# Reshaping a nanobody against 5-carboxymethyl-2-hydroxymuconate Delta-isomerase

The target is 5-carboxymethyl-2-hydroxymuconate Delta-isomerase, a bacterial enzyme involved in breaking down aromatic compounds. The site consists mainly of two helical stretches and their neighboring loops, and the binder is a nanobody. All structures and binding effects here are model predictions and should not be taken as laboratory results.

Target sequence: MPHFIVECSDNIREEADLPGLFAKVNPTLAATGIFPLAGIRSRVHWVDTWQMADGQHDYASVHMTLKIGAGRSLESRQQAGEMLFELIKTHFAALMESRLLALSFEIEELHPTLNFKQNNVHALFK

Starting nanobody: QVQLVESGGGMVQPGGSLRLSCAASGFAFDINSMSWVRRAPGKGPEWVSSIIFTVGYPLYADSVKGRFTISRDNAKNTLYLQMNSLKPEDTALYYCAKNPAIFEGGPGDWGQGTQVTVSS

Modelled complex:
Amino acid sequence: MPHFIVECSDNIREEADLPGLFAKVNPTLAATGIFPLAGIRSRVHWVDTWQMADGQHDYASVHMTLKIGAGRSLESRQQAGEMLFELIKTHFAALMESRLLALSFEIEELHPTLNFKQNNVHALFK
Amino acid sequence: QVQLVESGGGMVQPGGSLRLSCAASGFAFDINSMSWVRRAPGKGPEWVSSIIFTVGYPLYADSVKGRFTISRDNAKNTLYLQMNSLKPEDTALYYCAKNPAIFEGGPGDWGQGTQVTVSS
């Protein structure tokens, strides 16, 4: 059950177009064939208090984390990360040109046994 | 039954070009994501490029960006990879895949591959 979690400085709320990013990320994860669509959950945490570097410019940051179930090889996670980060970079390409922006993305594994789930949305996508 | 047949590989000198083709059947080609993946000798799979159905632009690995172009012809159920400015490090067996190709041995279907060899 993947979680795509975005921590984003709130000075780019409009420009970041996170709904547009999620509309690309969720179907891409589903298309892998290993993540049921109903289990994919993307969201943003807006950050209203931050400092990047020296704090002297209107810097922006977007840190993204994909949390997936444990058990995929490092090689598979590497390939997924490279492909997803290319999609991410392309989404933010215009903003990277118009702003001082840092992008970062990592993949984390959920705990292999302490991972409890109940989700009735699956029935909608049979 | 999904079938993917790659072709167009061969030997080429550094700086040369090749165009790979992948003939697809057994699924709704025009609404599926498609990828190219390669395996260099003694190495695991490396993602090269994808067309993701709901994404309005192709994606490329940094190592091939600007040199390779992925495209598709839905009328012919065919995926293409135009490879320009080829380098020795592009030597690999190139596979077409029905999914974003983010995993070795995942539920996506792969073809048999076509060999590309770049050497002087």

Residues are numbered sequentially along each chain, without an antibody numbering scheme. At the start, the nanobody's CDR2 loop lies against target K24, P27, T28, E86, L87 and T90. CDR3 covers target A31, T32, I34 and the helix from S76 to M83. The framework also takes part, packing through P45 and W47 and forming salt bridges through D62 and K65.

Each step changes the parent, meaning the best design so far, and is compared with it.

## Step 1: E104R

The E104R variant's predicted affinity probably sinks below the parent's. In CDR3, E104 makes a backbone hydrogen bond to target S76, whereas the arginine variant cannot be placed reliably on the target. Reversing the charge near target R72 may introduce repulsion. The parent keeps E104.

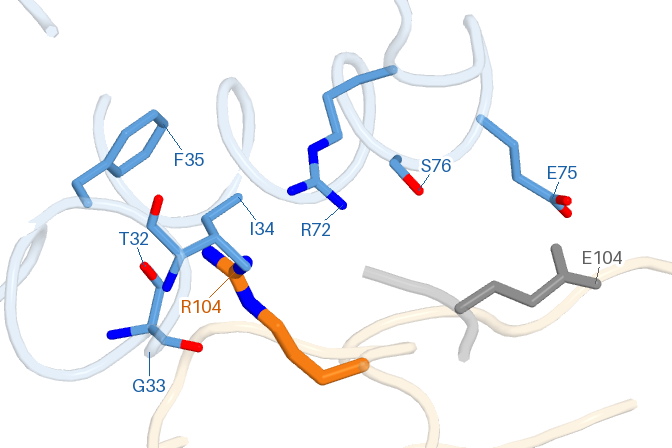
E104R overlaid on the parent's pose, with the old side chain gray, the new one orange, and target residues including I34, R72 and S76 blue. The close-ups each come from a single predicted structure, whose polar contacts are dashed; only those that persist from model to model count as bonds in the text.

## Step 2: F103T

Against the parent, F103T likely loses on computed binding. The CDR3 phenylalanine rests against target T32 and I34, and with threonine no dependable complex emerges. A short, partly polar side chain presumably covers this patch less well than a broad ring. F103 stays.

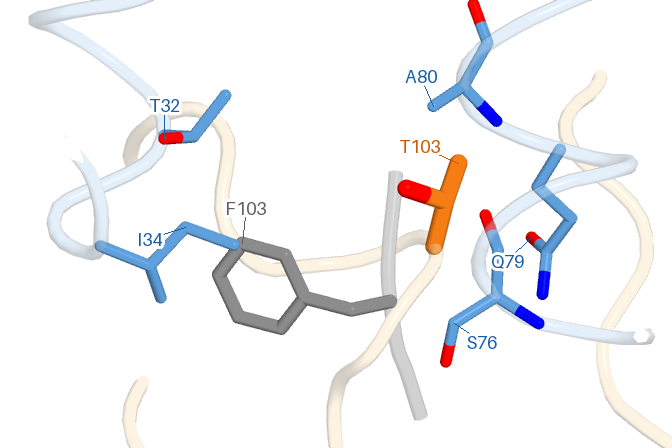
F103T overlaid on the parent's pose, near target T32, I34 and A80.

## Step 3: A28T, E104D and P107S

The variant with A28T, E104D and P107S behaves as an improved binder in the predictions. Binder positions 28, in CDR1, and 107, in CDR3, have no lasting target contact before or after. The shorter D104 keeps the negative charge but trades the hydrogen bond to target S76 for glancing contacts with I34, R72 and S76. Framework P45 also loses target Q79.

These contacts do not explain the gain, and no single change can be credited here. All three enter the new parent.

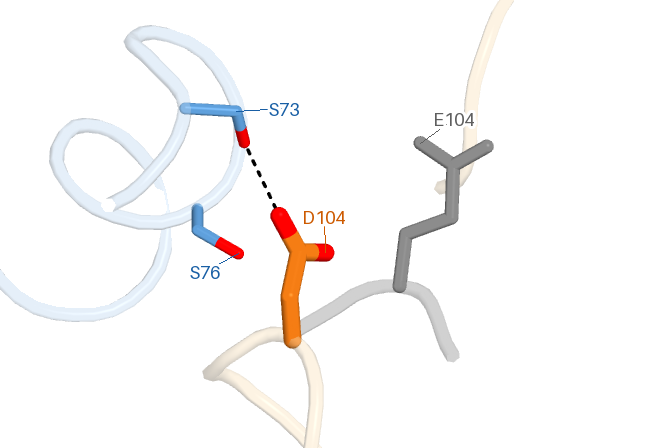
E104D beside target S73 and S76, with the earlier binder overlaid on the new pose.

## Step 4: L59V

Modelled binding strength for L59V seems far lower than for the parent. L59, in CDR2, sits against target M83, E86 and L87, while the valine variant has no trustworthy placement. Valine is also hydrophobic, but it is shorter and branches nearer the backbone, so it may fail to reach this helix. L59 is retained.

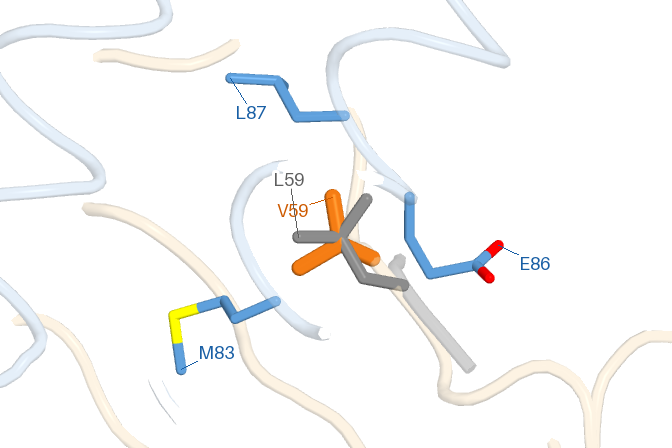
L59V beside target M83, E86 and L87.

## Step 5: I52Q, P100M and S107Y

With I52Q, P100M and S107Y, expected affinity probably falls far below the parent's. Binder I52 touches target T28 and M83, binder P100 touches target T32, and binder S107 has no regular partner. The variant's binding position is unresolved. A polar amide at 52 may suit the methionine surface poorly, but either of the other two larger side chains could be responsible. None is kept.

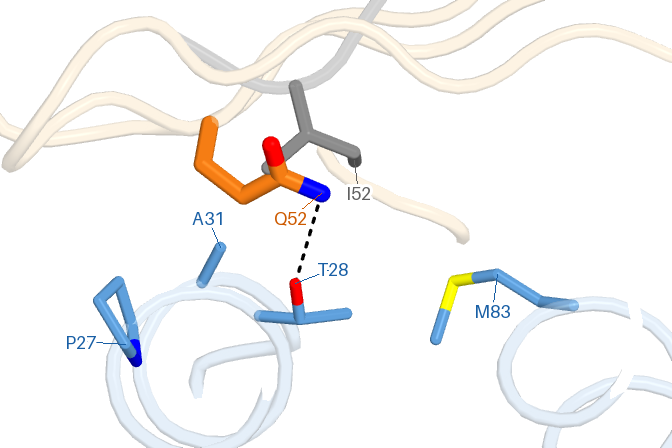
I52Q among target P27, T28, A31 and M83.

## Step 6: D104E

D104E likely beats the parent on predicted binding. Aspartate grazes target I34, R72 and S76, and the restored glutamate grazes only the latter two, while binder F103 gains contact with target S76. The extra methylene may let the loop settle more comfortably with the same charge.

E104 is carried forward. The result suggests that step 3 owed its gain to A28T, P107S or both.

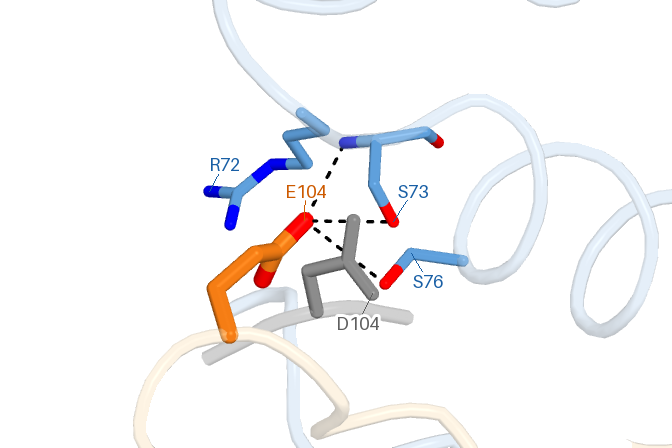
D104E near target R72, S73 and S76, with the earlier binder overlaid on the new pose.

## Step 7: P100G

P100G behaves in the model as a severely compromised binder relative to the parent. Proline's packing against target T32 and M83 gives way to a hydrogen bond between the backbones of glycine and target A31, and binder F103 picks up target M83. These new contacts may not make up for the lost ring and a more flexible CDR3. The parent keeps P100.

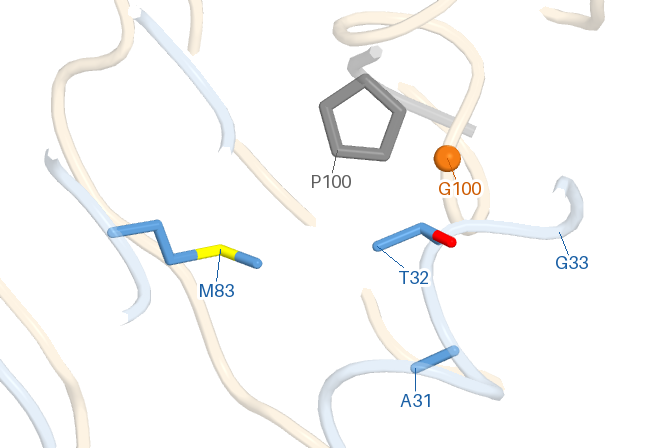
P100G beside target A31, T32, G33 and M83.

## Step 8: S35G, T54V and L59Y

Computed binding with S35G, T54V and L59Y seems much weaker than the parent's. Binder S35 has no consistent contact, T54 meets target P27, and L59 meets target E86 and L87. The variant yields no reliable complex. Tyrosine may be too bulky at 59 where valine was too short, although the accompanying changes prevent a firm conclusion. All three are dropped.

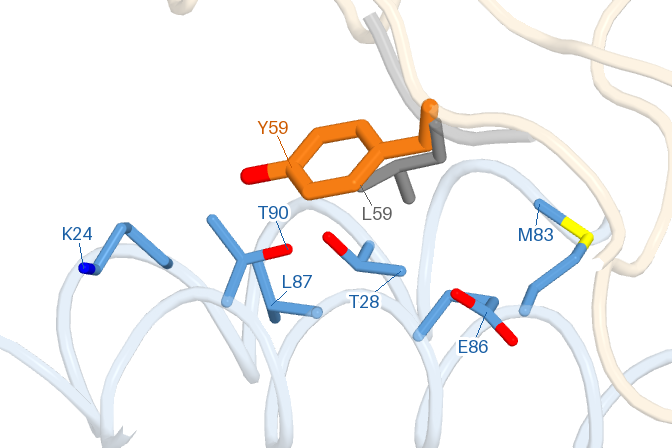
L59Y overlaid on the parent's pose, near target M83, E86 and L87.

## Step 9: F53Y

The F53Y variant's modelled affinity probably drops below the parent's. Neither ring at this CDR2 position makes sustained target contact, but binder Y57 loses its packing against target L87. The added hydroxyl may act indirectly by shifting the loop. The parent is unchanged.

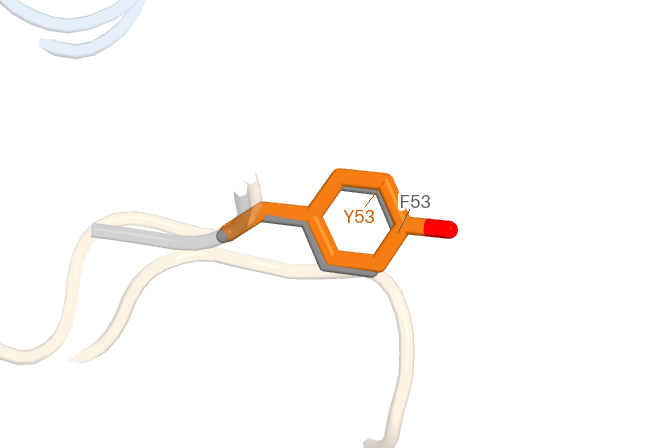
F53Y, with no target residue close enough to be drawn.

## Step 10: Y57F, A101S and F103L

Against the parent, the combination of Y57F, A101S and F103L likely loses heavily on predicted binding. Binder Y57 lies against target K24, L87 and T90. Binder A101 nestles against target T32 and I34, with backbone hydrogen bonds to T32 and S76. In this parent, F103 contacts target E75, S76 and Q79.

The variant cannot be positioned with confidence. Removing a hydroxyl, adding one at a snug spot and giving up an aromatic ring could each do harm. The set is discarded.

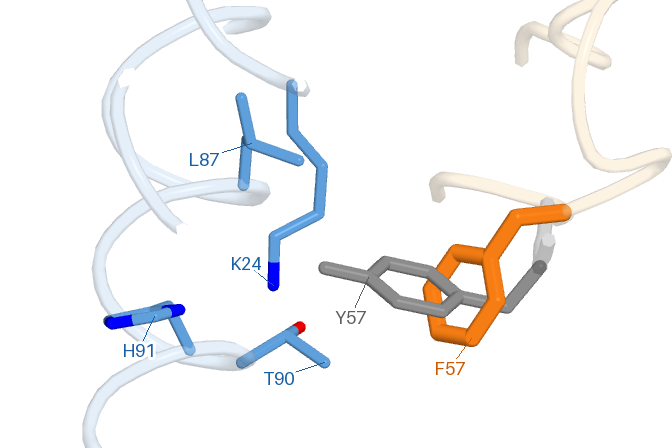
Y57F overlaid on the parent's pose, near target K24, L87 and T90.

## Step 11: F53Y, N99L and P100G

The variant with F53Y, N99L and P100G is predicted to behave as a better binder than the parent. Binder N99 touched target G33, whereas L99 packs against target A31 and T32. Binder G100 only brushes target T32, and Y53 still has no steady partner. Elsewhere, binder P45, L59 and E104 gain target Q79, M83 and I34, respectively. Binder V55 and Y57 lose target K24, and F103 loses target S76.

F53Y and P100G were each unfavorable alone in this same parent, which points to N99L or its interplay with them. Leucine may take over the nonpolar packing of proline while glycine lets the loop adjust, but N99L is not tested alone. All three carry forward.

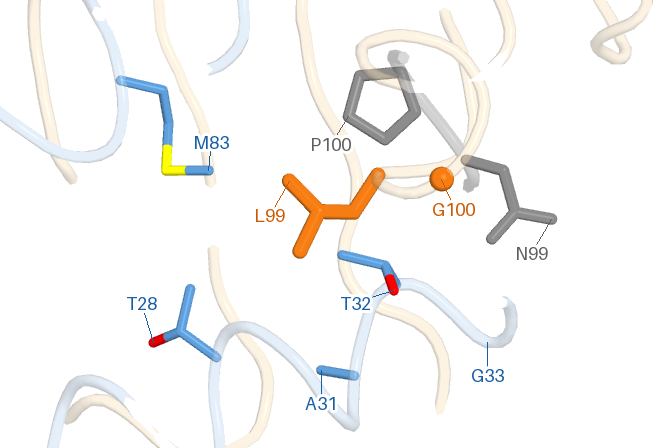
N99L and P100G near target A31, T32, G33 and M83.

## Step 12: S50K

Expected binding strength for S50K seems far below the parent's. The small CDR2 serine makes only faint contact with target M83, and the lysine variant finds no convincing placement. A long, charged side chain is plausibly hard to accommodate beside that nonpolar residue. S50 stays.

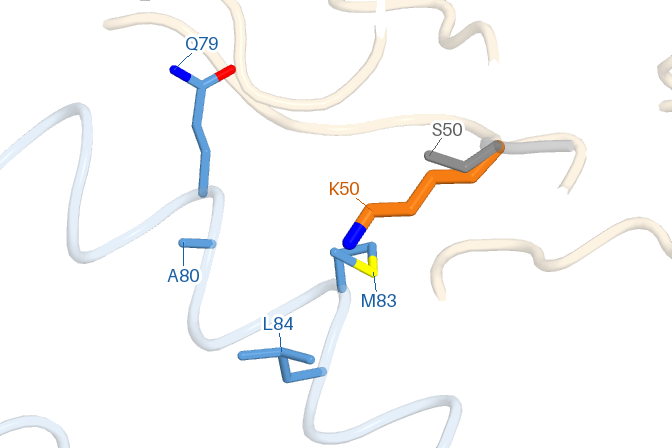
S50K overlaid on the parent's pose, near target Q79, A80, M83 and L84.

## Step 13: I102L

The I102L variant's computed affinity probably rises above the parent's. In CDR3, isoleucine contacts target Q79 and A80, while leucine contacts Q79 and M83. The two side chains are the same size, but moving the branch outward may give a closer fit against the methionine. L102 joins the parent.

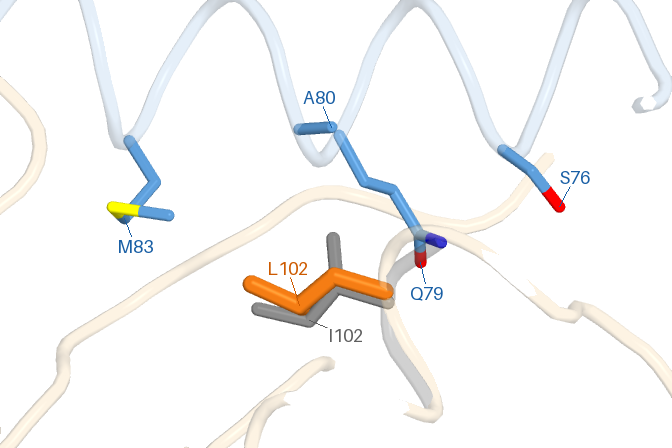
I102L beside target S76, Q79, A80 and M83.

## Step 14: I52M

I52M likely loses to the parent on modelled binding. Isoleucine packs against target T28, whereas methionine only skims target T28 and A31, and binder V55 loses target L87. A compact, branched side chain may brace CDR2 better than a flexible one. I52 is retained.

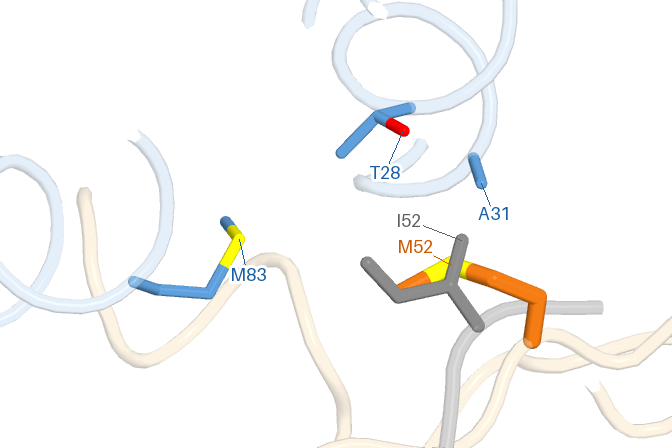
I52M near target T28, A31 and M83.

## Step 15: F103Y

In the predictions, F103Y behaves as a much poorer binder than the parent. F103 now packs against target T32, I34, F35 and A80 and makes a backbone hydrogen bond to target R72. Tyrosine loses both the F35 contact and that bond. Binder L102 also leaves target M83, though it gains a backbone hydrogen bond to target S76. This largely nonpolar pocket seems to accommodate the hydroxyl poorly, and F103 stays.

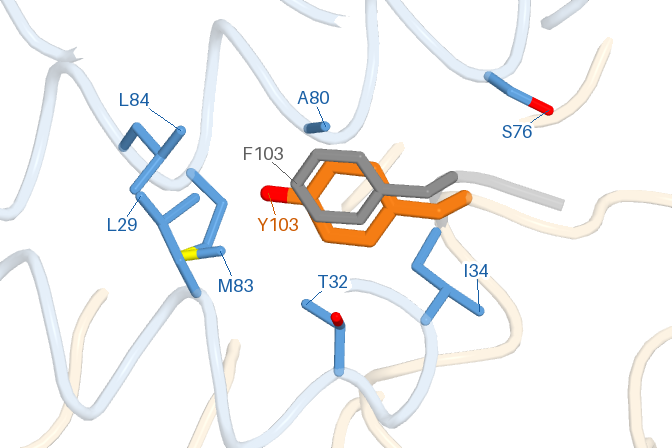
F103Y among target L29, T32, I34, A80 and L84.

## Step 16: L99N, G100P and L102F

Predicted binding with L99N, G100P and L102F seems far weaker than the parent's. Binder N99 keeps target A31 but loses T32. Binder P100 packs against target A31, T32 and M83, but glycine's backbone hydrogen bond with T32 disappears. Binder F102 keeps target Q79 and M83, adding A80 and a backbone hydrogen bond to S76.

Elsewhere, binder V55 and Y57 regain target K24, and E104 gains a backbone hydrogen bond to target R72. However, binder P45, W47 and L59 lose target Q79, E86 and M83, respectively. A stiffer, bulkier CDR3 may gain local contacts while unseating the rest of the nanobody. None of the three is kept.

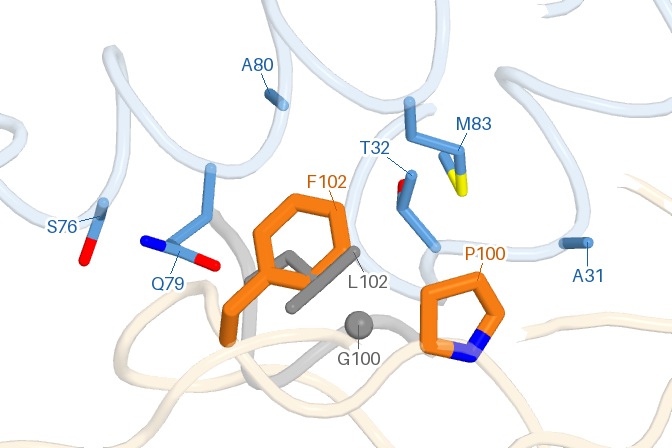
L102F and G100P near target A31, T32, Q79 and M83.

## Step 17: V55H, F103Q and E104M

With V55H, F103Q and E104M, computed affinity probably sinks far below the parent's. Binder V55 rests on target L87, F103 occupies the pocket lined by target I34 and F35, and E104 leans on target I34. No credible arrangement emerges for the variant. Making two hydrophobic contacts polar and removing a negative charge could all contribute. The parent stands.

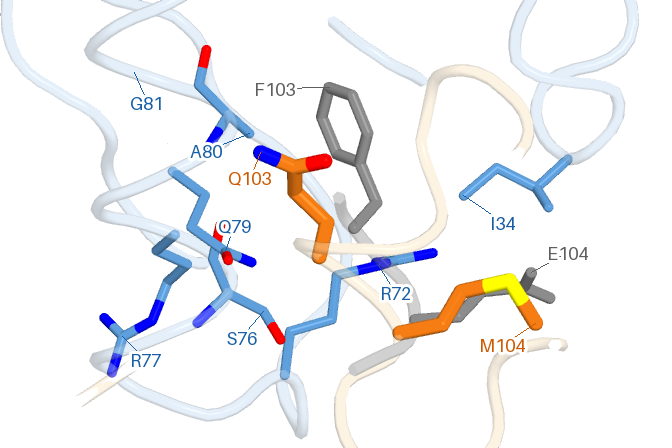
F103Q and E104M overlaid on the parent's pose, near target I34, R72, S76 and A80.

## The resulting design

The best design is the one from step 13, which differs from the start by A28T, F53Y, N99L, P100G, I102L and P107S. It is predicted to bind far better than the starting nanobody, and its interface is modelled with confidence.

Final sequence: QVQLVESGGGMVQPGGSLRLSCAASGFTFDINSMSWVRRAPGKGPEWVSSIIYTVGYPLYADSVKGRFTISRDNAKNTLYLQMNSLKPEDTALYYCAKLGALFEGGSGDWGQGTQVTVSS

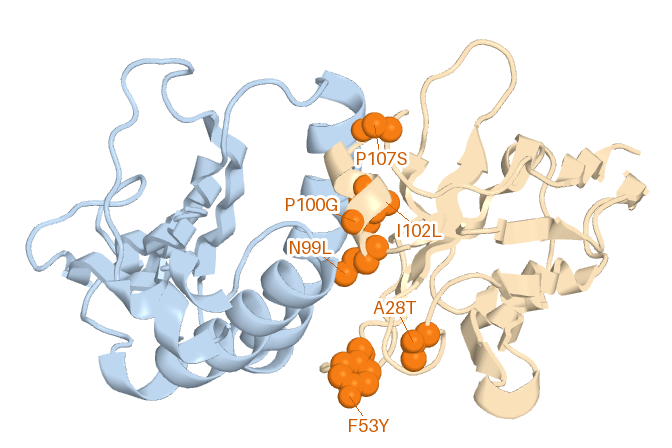
The whole final complex, with the target pale blue, the binder pale orange and the side chains that differ from the start as orange spheres.

## What this target wants from a binder

The predictions favor closely fitted hydrophobic side chains in CDR3: phenylalanine at 103 against target T32, I34, F35 and A80, and leucine at 102 against target Q79 and M83. They also favor leucine at 99 on target A31 and T32, accompanied by glycine at 100, whose backbone bonds to target T32. At binder position 104, glutamate is preferred to aspartate or arginine.

In CDR2, the favored residues are isoleucine at 52 against target T28, leucine at 59 against target M83, E86 and L87, and a small serine at 50. Binder T54, V55 and Y57 extend the packing, but none is changed alone. Framework P45 and W47 remain untested, as do the salt bridges from binder D62 to target K89 and from binder K65 to target E86.

The predictions argue against lysine at binder position 50, methionine at 52, valine at 59, and threonine or tyrosine at 103, so even a conservative change can be costly. They also disfavor F53Y and P100G on their own, yet favor the two together with N99L, so each side chain is best judged alongside the changes that accompany it.